# Reading a minibinder's interface with the chaperone Tir

The binder covers a patch of the molecular chaperone Tir, from Terriglobia, where a helix lies beside the edge of a β-sheet. The design is a 64-residue minibinder. All structures here are computer models, and every effect on binding is predicted from them rather than measured.

Target sequence: MTATTSPQLGQIHALLAERGYQVSEPAADTLKITEVQSGVSLQAVLQGEILFLSLACITVPEAAITPEIMALMLAANNGISTSFFQLHDAGGGNVTVTLDNFCKLQEMGADDEDDILSCVHFLLVDVMAARHLLADLKG

Starting binder: DDEFRETLKGGKGKLRIGDIEVWLEDDNVYIAKIGSEEYEKIPLKKFKNFKELAAYLWKKAKEV

Predicted complex (target, then binder):
Amino acid sequence: MTATTSPQLGQIHALLAERGYQVSEPAADTLKITEVQSGVSLQAVLQGEILFLSLACITVPEAAITPEIMALMLAANNGISTSFFQLHDAGGGNVTVTLDNFCKLQEMGADDEDDILSCVHFLLVDVMAARHLLADLKG
Amino acid sequence: DDEFRETLKGGKGKLRIGDIEVWLEDDNVYIAKIGSEEYEKIPLKKFKNFKELAAYLWKKAKEV
Repeated sequence: MTATTSPQLGQIHALLAERGYQVSEPAADTLKITEVQSGVSLQAVLQGEILFLSLACITVPEAAITPEIMALMLAANNGISTSFFQLHDAGGGNVTVTLDNFCKLQEMGADDEDDILSCVHFLLVDVMAARHLLADLKG
Repeated sequence: DDEFRETLKGGKGKLRIGDIEVWLEDDNVYIAKIGSEEYEKIPLKKFKNFKELAAYLWKKAKEV
């Protein structure tokens, strides 16, 4: 039995596909969005009128998330302007670091399309800065 | 000490750890459980260094 896709999710899917993203629906109210040129993928989940965007950066032992790394995540000049880091328990003493964003939709009006495209774009831009900050974790 | 404060000066970053959200504003550290209207506000100067701040944040993230 296939999960029912909300009308708003279908509009978002079509919008992103029209703009050249590779888009699929792995679950109800969920999009997988891939920037074709870079191969970078992110997940979007629609909950009510809020579209949540999340991009997995890395999974490491919890101890690898040093105090200095945490301070960089909070710092003003870390190169990340519109997104935020989230630390997820990944089990086995590991933590997954994601870069997250969201936008609030107003019945899929014209401003919503621009907001969605901007949120996706800025998350993709911010991930480059995030990966730079986290480069030492690949140890 | 001074490097710690210079790194976080004017910070507006947000970090989520488990069920808590942490953000900086006006040289204060704010900590709230996600879904709660209650929050802690702690002057950044109360922490001596990165290690002390991080320990506090992990402690709060692991509280029930």

Mutated residues always belong to the binder, and the residues they touch belong to the target.

## 1. Position 18

Gly18, in a loop, forms a backbone hydrogen bond with target Leu87. In what direction, if any, would glycine 18 to phenylalanine move predicted binding?

Upward, and this variant becomes the running best. Phe18 keeps that bond, adds a backbone hydrogen bond to Gln86, and packs against His88 and Asp89. The ring probably covers surface that glycine leaves bare.

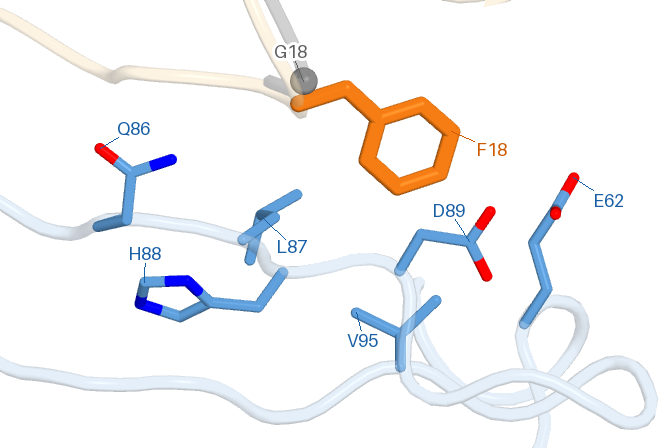
Glycine 18 to phenylalanine near target Gln86, Leu87, His88 and Asp89, with the old side chain gray, the new one orange and target residues blue. These views use one predicted model apiece and draw its polar contacts as dashes; some don't hold up in repeat predictions, and the text doesn't count them.

## 2. Positions 16, 17 and 57

Arg16 pairs its backbone with target Phe85 and Leu87 and touches Phe84 and Gln86. Ile17 contacts Leu87, and Leu57 contacts Met70. What is the predicted effect on binding of arginine 16 to threonine, isoleucine 17 to methionine and leucine 57 to aspartate?

Strongly negative. No reliable complex emerges. A charge against Met70 is a plausible cause, though the mutations cannot be separated.

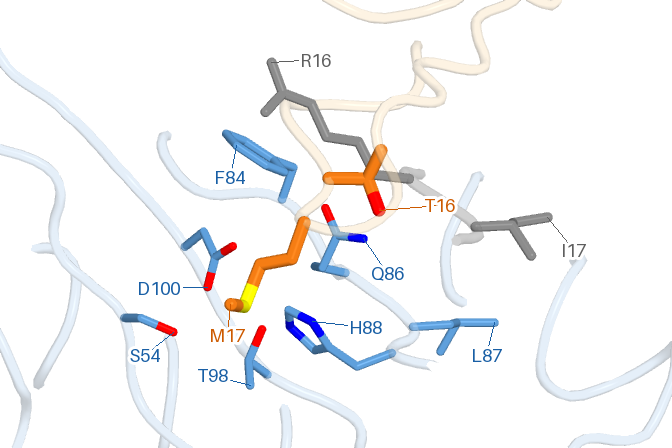
Arginine 16 to threonine and isoleucine 17 to methionine, overlaid on the earlier pose near target Phe84, Gln86 and Leu87.

## 3. Position 8

Leu8, in the first helix, rests on target Ala71 and Leu74. What does leucine 8 to phenylalanine do to the modelled strength of the complex?

Nothing notable, so the running best stands. Phe8 touches the same residues, and its extra bulk apparently adds little.

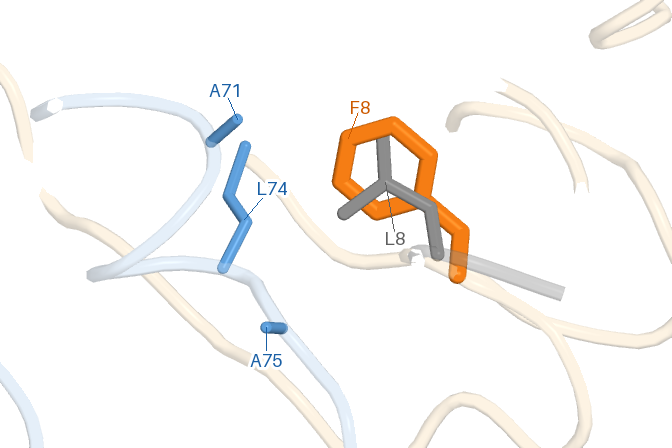
Leucine 8 to phenylalanine beside target Ala71, Leu74 and Ala75.

## 4. Positions 14, 18 and 50

Lys14 touches target Phe84, Phe18 lies against His88 and Asp89, and Phe50 covers Pro67, Glu68 and Ala71. Is a variant with lysine 14 to glutamine, phenylalanine 18 to tyrosine and phenylalanine 50 to alanine a predicted improvement over the running best?

No, it is on par and is not kept. Gln14 still touches Phe84, while Tyr18 loses the Gln86 bond but adds packing on Leu87. Ala50 reaches only Pro67, hinting that a ring there is dispensable.

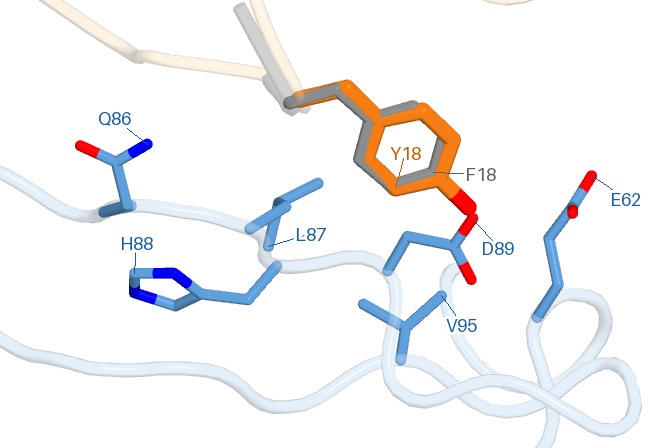
Phenylalanine 18 to tyrosine near target Leu87, His88 and Asp89.

## 5. Positions 14, 58 and 62

Lys14 touches target Phe84, and Trp58 spans Glu62, Ile65, Met70 and Leu87. Binder Lys62 forms a salt bridge with target Glu62. What happens to predicted binding with lysine 14 to leucine, tryptophan 58 to phenylalanine and lysine 62 to asparagine?

It deteriorates sharply. Leu14 keeps Phe84, but the smaller Phe58 misses Leu87 and neutral Asn62 makes no lasting contact. Either loss could be responsible.

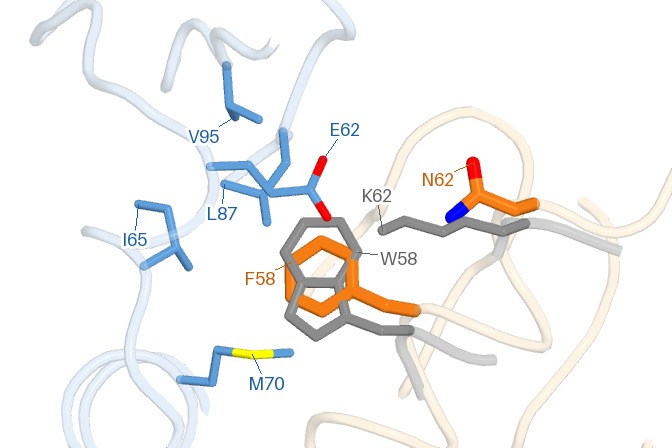
Tryptophan 58 to phenylalanine and lysine 62 to asparagine near target Glu62, Ile65, Met70 and Leu87.

## 6. Positions 18, 50 and 58

These aromatic residues cover target His88, Pro67 and Met70 respectively, among others. Is a variant with phenylalanine 18 to lysine, phenylalanine 50 to serine and tryptophan 58 to phenylalanine worth pursuing for binding?

No, it is predicted to bind far worse, with no dependable placement on the target. Shedding so much aromatic surface at once may be the reason.

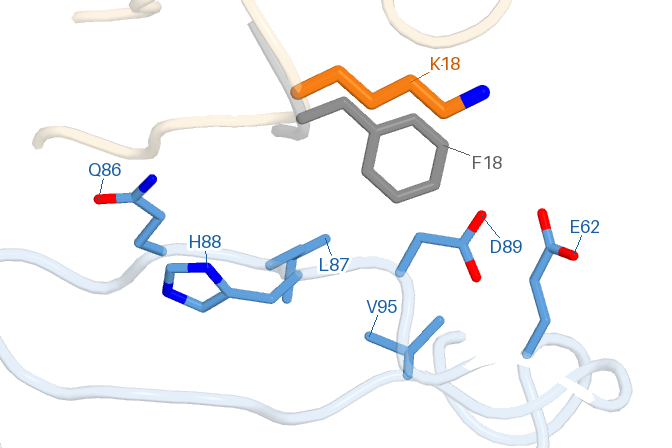
Phenylalanine 18 to lysine near target Gln86, His88 and Asp89.

## 7. Position 15

Leu15, on the first strand, nestles among target Met73, Leu74, Phe85 and Leu87. Which way, if any, would leucine 15 to aspartate move predicted binding?

Steeply downward. The binder finds no convincing pose, probably because burying a carboxylate among nonpolar side chains costs its hydration and offers no partner in return.

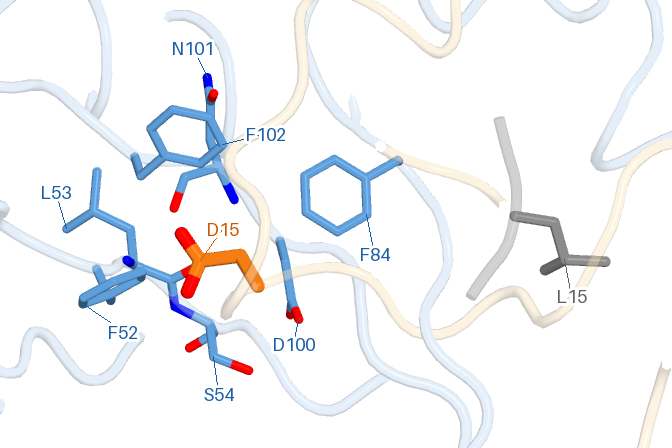
Leucine 15 to aspartate, overlaid on the earlier pose near target Phe52, Phe84 and Phe102.

## 8. Positions 15, 18 and 51

Leu15 fills that nonpolar pocket, Phe18 covers target His88 and Asp89, and Lys51 touches Pro67. What is the expected effect on binding of leucine 15 to valine, phenylalanine 18 to valine and lysine 51 to glutamine?

Strongly negative, and the bound arrangement is uncertain. Valine may be too short for the pocket or the loop's contacts, but no mutation is isolated.

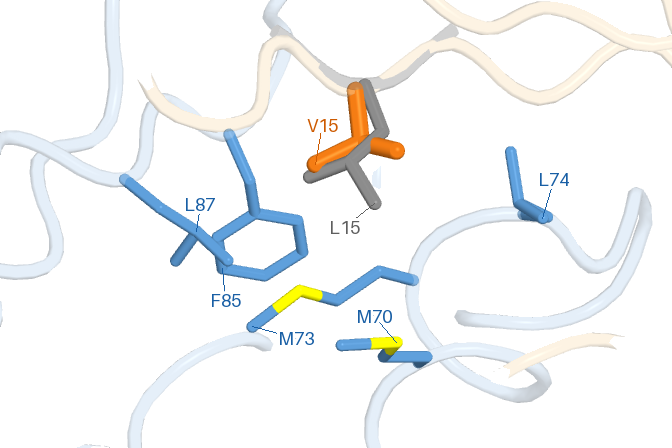
Leucine 15 to valine near target Met73, Leu74, Phe85 and Leu87.

## 9. Positions 8, 14 and 15

Leu8 touches target Ala71 and Leu74, Lys14 touches Phe84, and Leu15 occupies the pocket. What do leucine 8 to glutamine, lysine 14 to isoleucine and leucine 15 to methionine do to the complex's predicted strength?

They strengthen it, and all three enter the running best. Gln8 has no lasting contact, and Ile14 only grazes the target. Met15 trades Phe85 for Met70, which binder Ile17 and Phe50 now also reach, while Phe18 gains Val95. Flexible methionine may let the interface settle more snugly, though the credit belongs to the set.

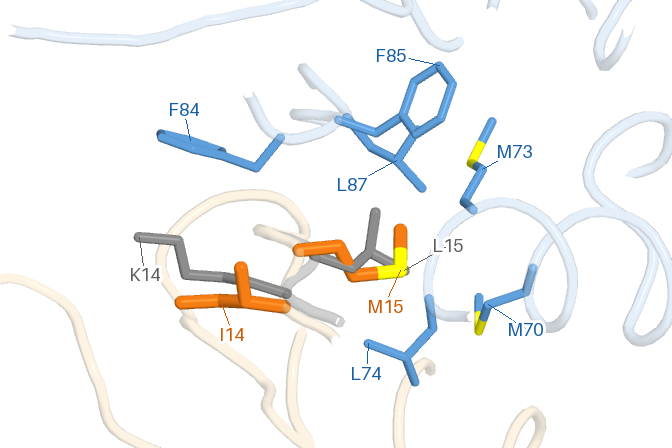
Leucine 15 to methionine and lysine 14 to isoleucine near target Met70, Met73, Leu74 and Phe84.

## 10. Positions 8, 16 and 58

Gln8 has no steady partner, Arg16 lies along the target strand at Phe84 to Leu87, and Trp58 spans Glu62, Ile65, Met70 and Leu87. Do glutamine 8 to phenylalanine, arginine 16 to tyrosine and tryptophan 58 to tyrosine improve on the running best?

No, they are a predicted step backward. Phe8 touches Ala71, Leu74 and Ala75, and Tyr16 preserves arginine's contacts. Tyr58 loses Ile65 and Leu87, making it the likeliest cause.

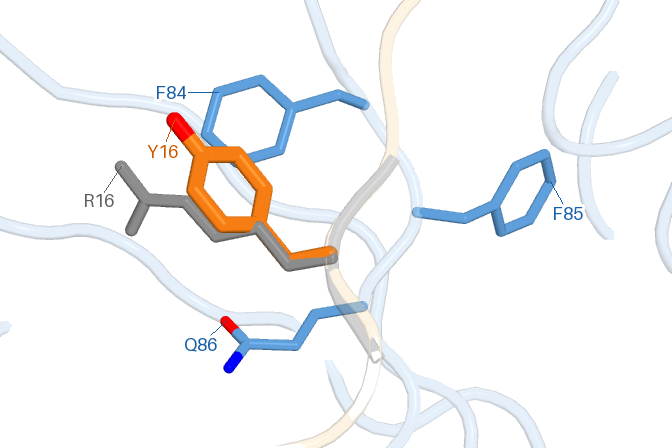
Arginine 16 to tyrosine beside target Phe84, Phe85 and Gln86.

## 11. Position 22

Val22, on the second strand, rests against target Leu74. What happens to modelled binding with valine 22 to serine?

It deteriorates greatly. Ser22 scarcely reaches Leu74, and binder Leu24 loses that contact too. A small polar residue probably breaks up the hydrophobic cover over Leu74.

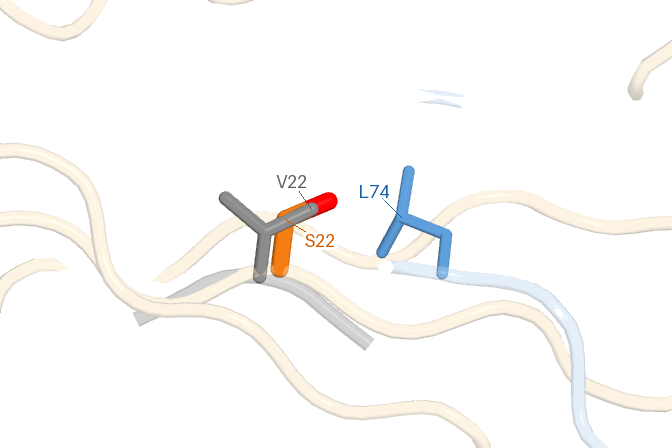
Valine 22 to serine beside target Leu74.

## 12. Positions 14, 17 and 62

Ile14 brushes target Met73, Leu74 and Phe84, Ile17 contacts Met70 and Leu87, and binder Lys62 pairs with target Glu62. Is a variant with isoleucine 14 to valine, isoleucine 17 to lysine and lysine 62 to isoleucine worth pursuing?

No, predicted binding is much worse, with no credible pose. Placing a charge in a greasy site and removing the salt bridge could both contribute.

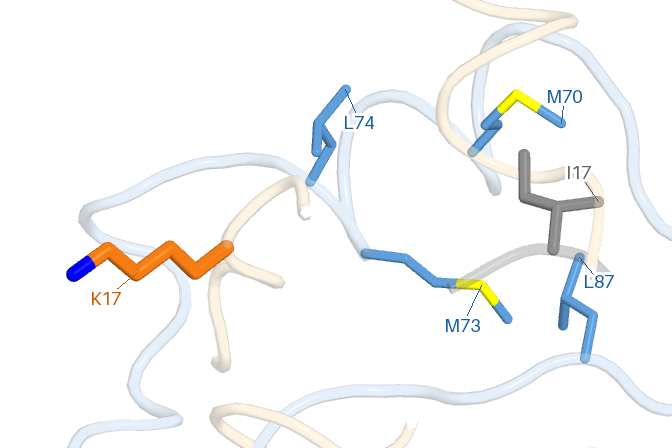
Isoleucine 17 to lysine, overlaid on the earlier pose near target Met70 and Leu87.

## 13. Positions 13, 18 and 58

Gly13 skims target Leu74 and Ala76, Phe18 covers Leu87, His88, Asp89 and Val95, and Trp58 reaches from Glu62 to Leu87. In what direction, if any, would glycine 13 to arginine, phenylalanine 18 to lysine and tryptophan 58 to phenylalanine move predicted binding?

Far downward, and no trustworthy complex forms. The last two mutations also occur in variant 6, so this loss need not involve Arg13.

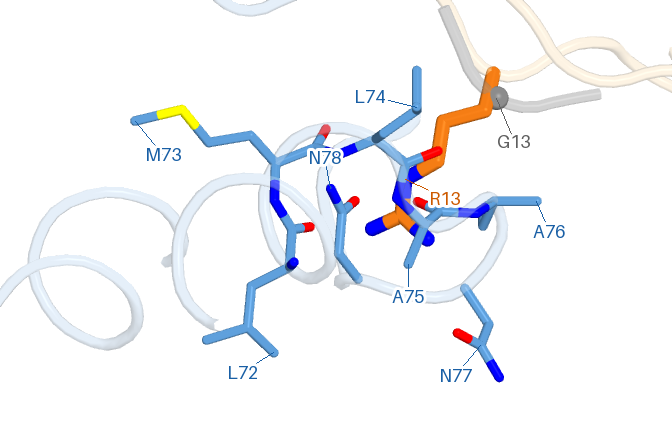
Glycine 13 to arginine, overlaid on the earlier pose near target Leu74 and Ala76.

## 14. Position 50

Phe50 now lies on target Met70, Ala71 and Leu74. What is the predicted effect of phenylalanine 50 to glutamate on binding?

Neutral, so Phe50 stays. Glu50 touches only Pro67, while binder Gln8 gains a hydrogen bond to Ala71's backbone. That may compensate, or position 50 may lie near enough to solvent to tolerate a charge.

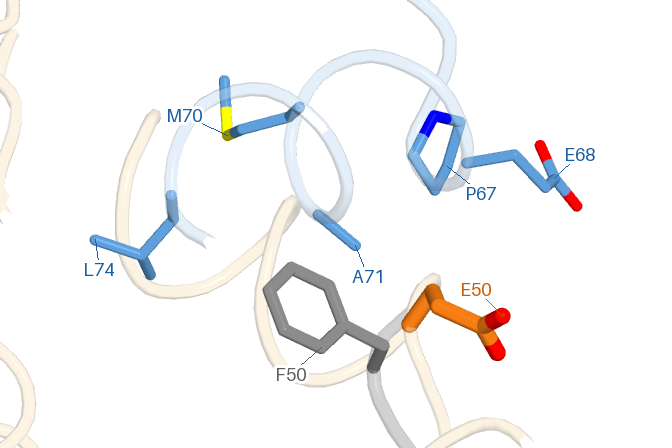
Phenylalanine 50 to glutamate near target Pro67, Met70, Ala71 and Leu74.

## 15. Position 54

Ala54, in the second helix, sits against target Pro67. What does alanine 54 to threonine do to the complex's computed strength?

It weakens it greatly. Thr54 holds no steady contact and the binder shifts, separating Phe18 from Val95, Val22 from Leu74 and Leu57 from Met70. A branched side chain probably does not fit this close approach.

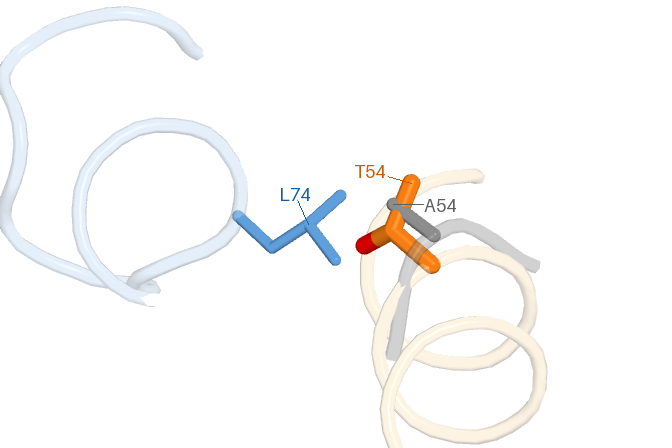
Alanine 54 to threonine, with the old binder overlaid on the new pose and target Leu74 drawn.

## 16. Position 17

Ile17 contacts target Met70 and Leu87. Is isoleucine 17 to leucine a predicted improvement over the running best?

No, it is a step backward. Leu17 keeps only Leu87, and binder Trp58 loses its contact with that residue. The two isomers are similarly hydrophobic, so shape is the likely reason.

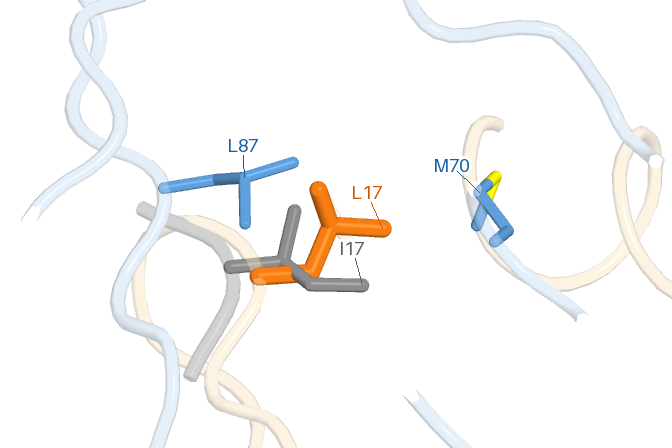
Isoleucine 17 to leucine beside target Met70 and Leu87.

## What this target wants

The best design is variant 9, which carries Gln8, Ile14, Met15 and Phe18. It is predicted to bind far better than the start, with a confidently modelled interface.

Final binder: DDEFRETQKGGKGIMRIFDIEVWLEDDNVYIAKIGSEEYEKIPLKKFKNFKELAAYLWKKAKEV

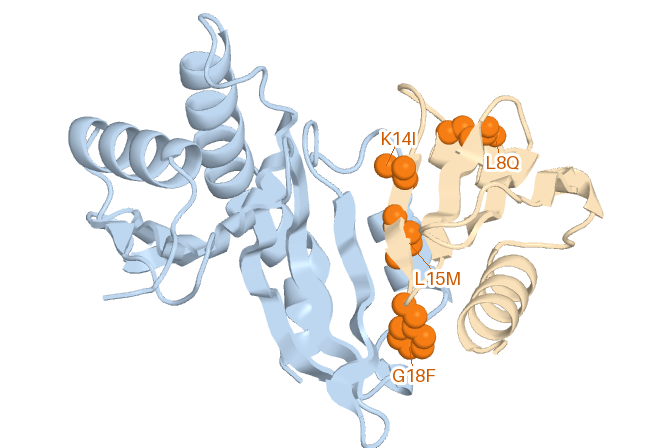
The final complex, with the target pale blue, the binder pale orange and side chains that differ from the start as orange spheres.

The predictions favor a binder that pairs its backbone with target Phe85 and Leu87 and buries the nonpolar surface around Met70, Met73, Leu74 and Leu87. On the binder, that means methionine or leucine at 15, isoleucine at 17, an aromatic ring at 18, hydrophobic valine at 22 and small alanine at 54. Trp58, Leu57 and the salt bridge from Lys62 also look worth keeping, although they are only ever mutated alongside other residues. Positions 8, 14 and 50 appear more forgiving.

The predictions disfavor charged or polar side chains in the buried patch, extra bulk at 54, and even the swap to leucine at 17.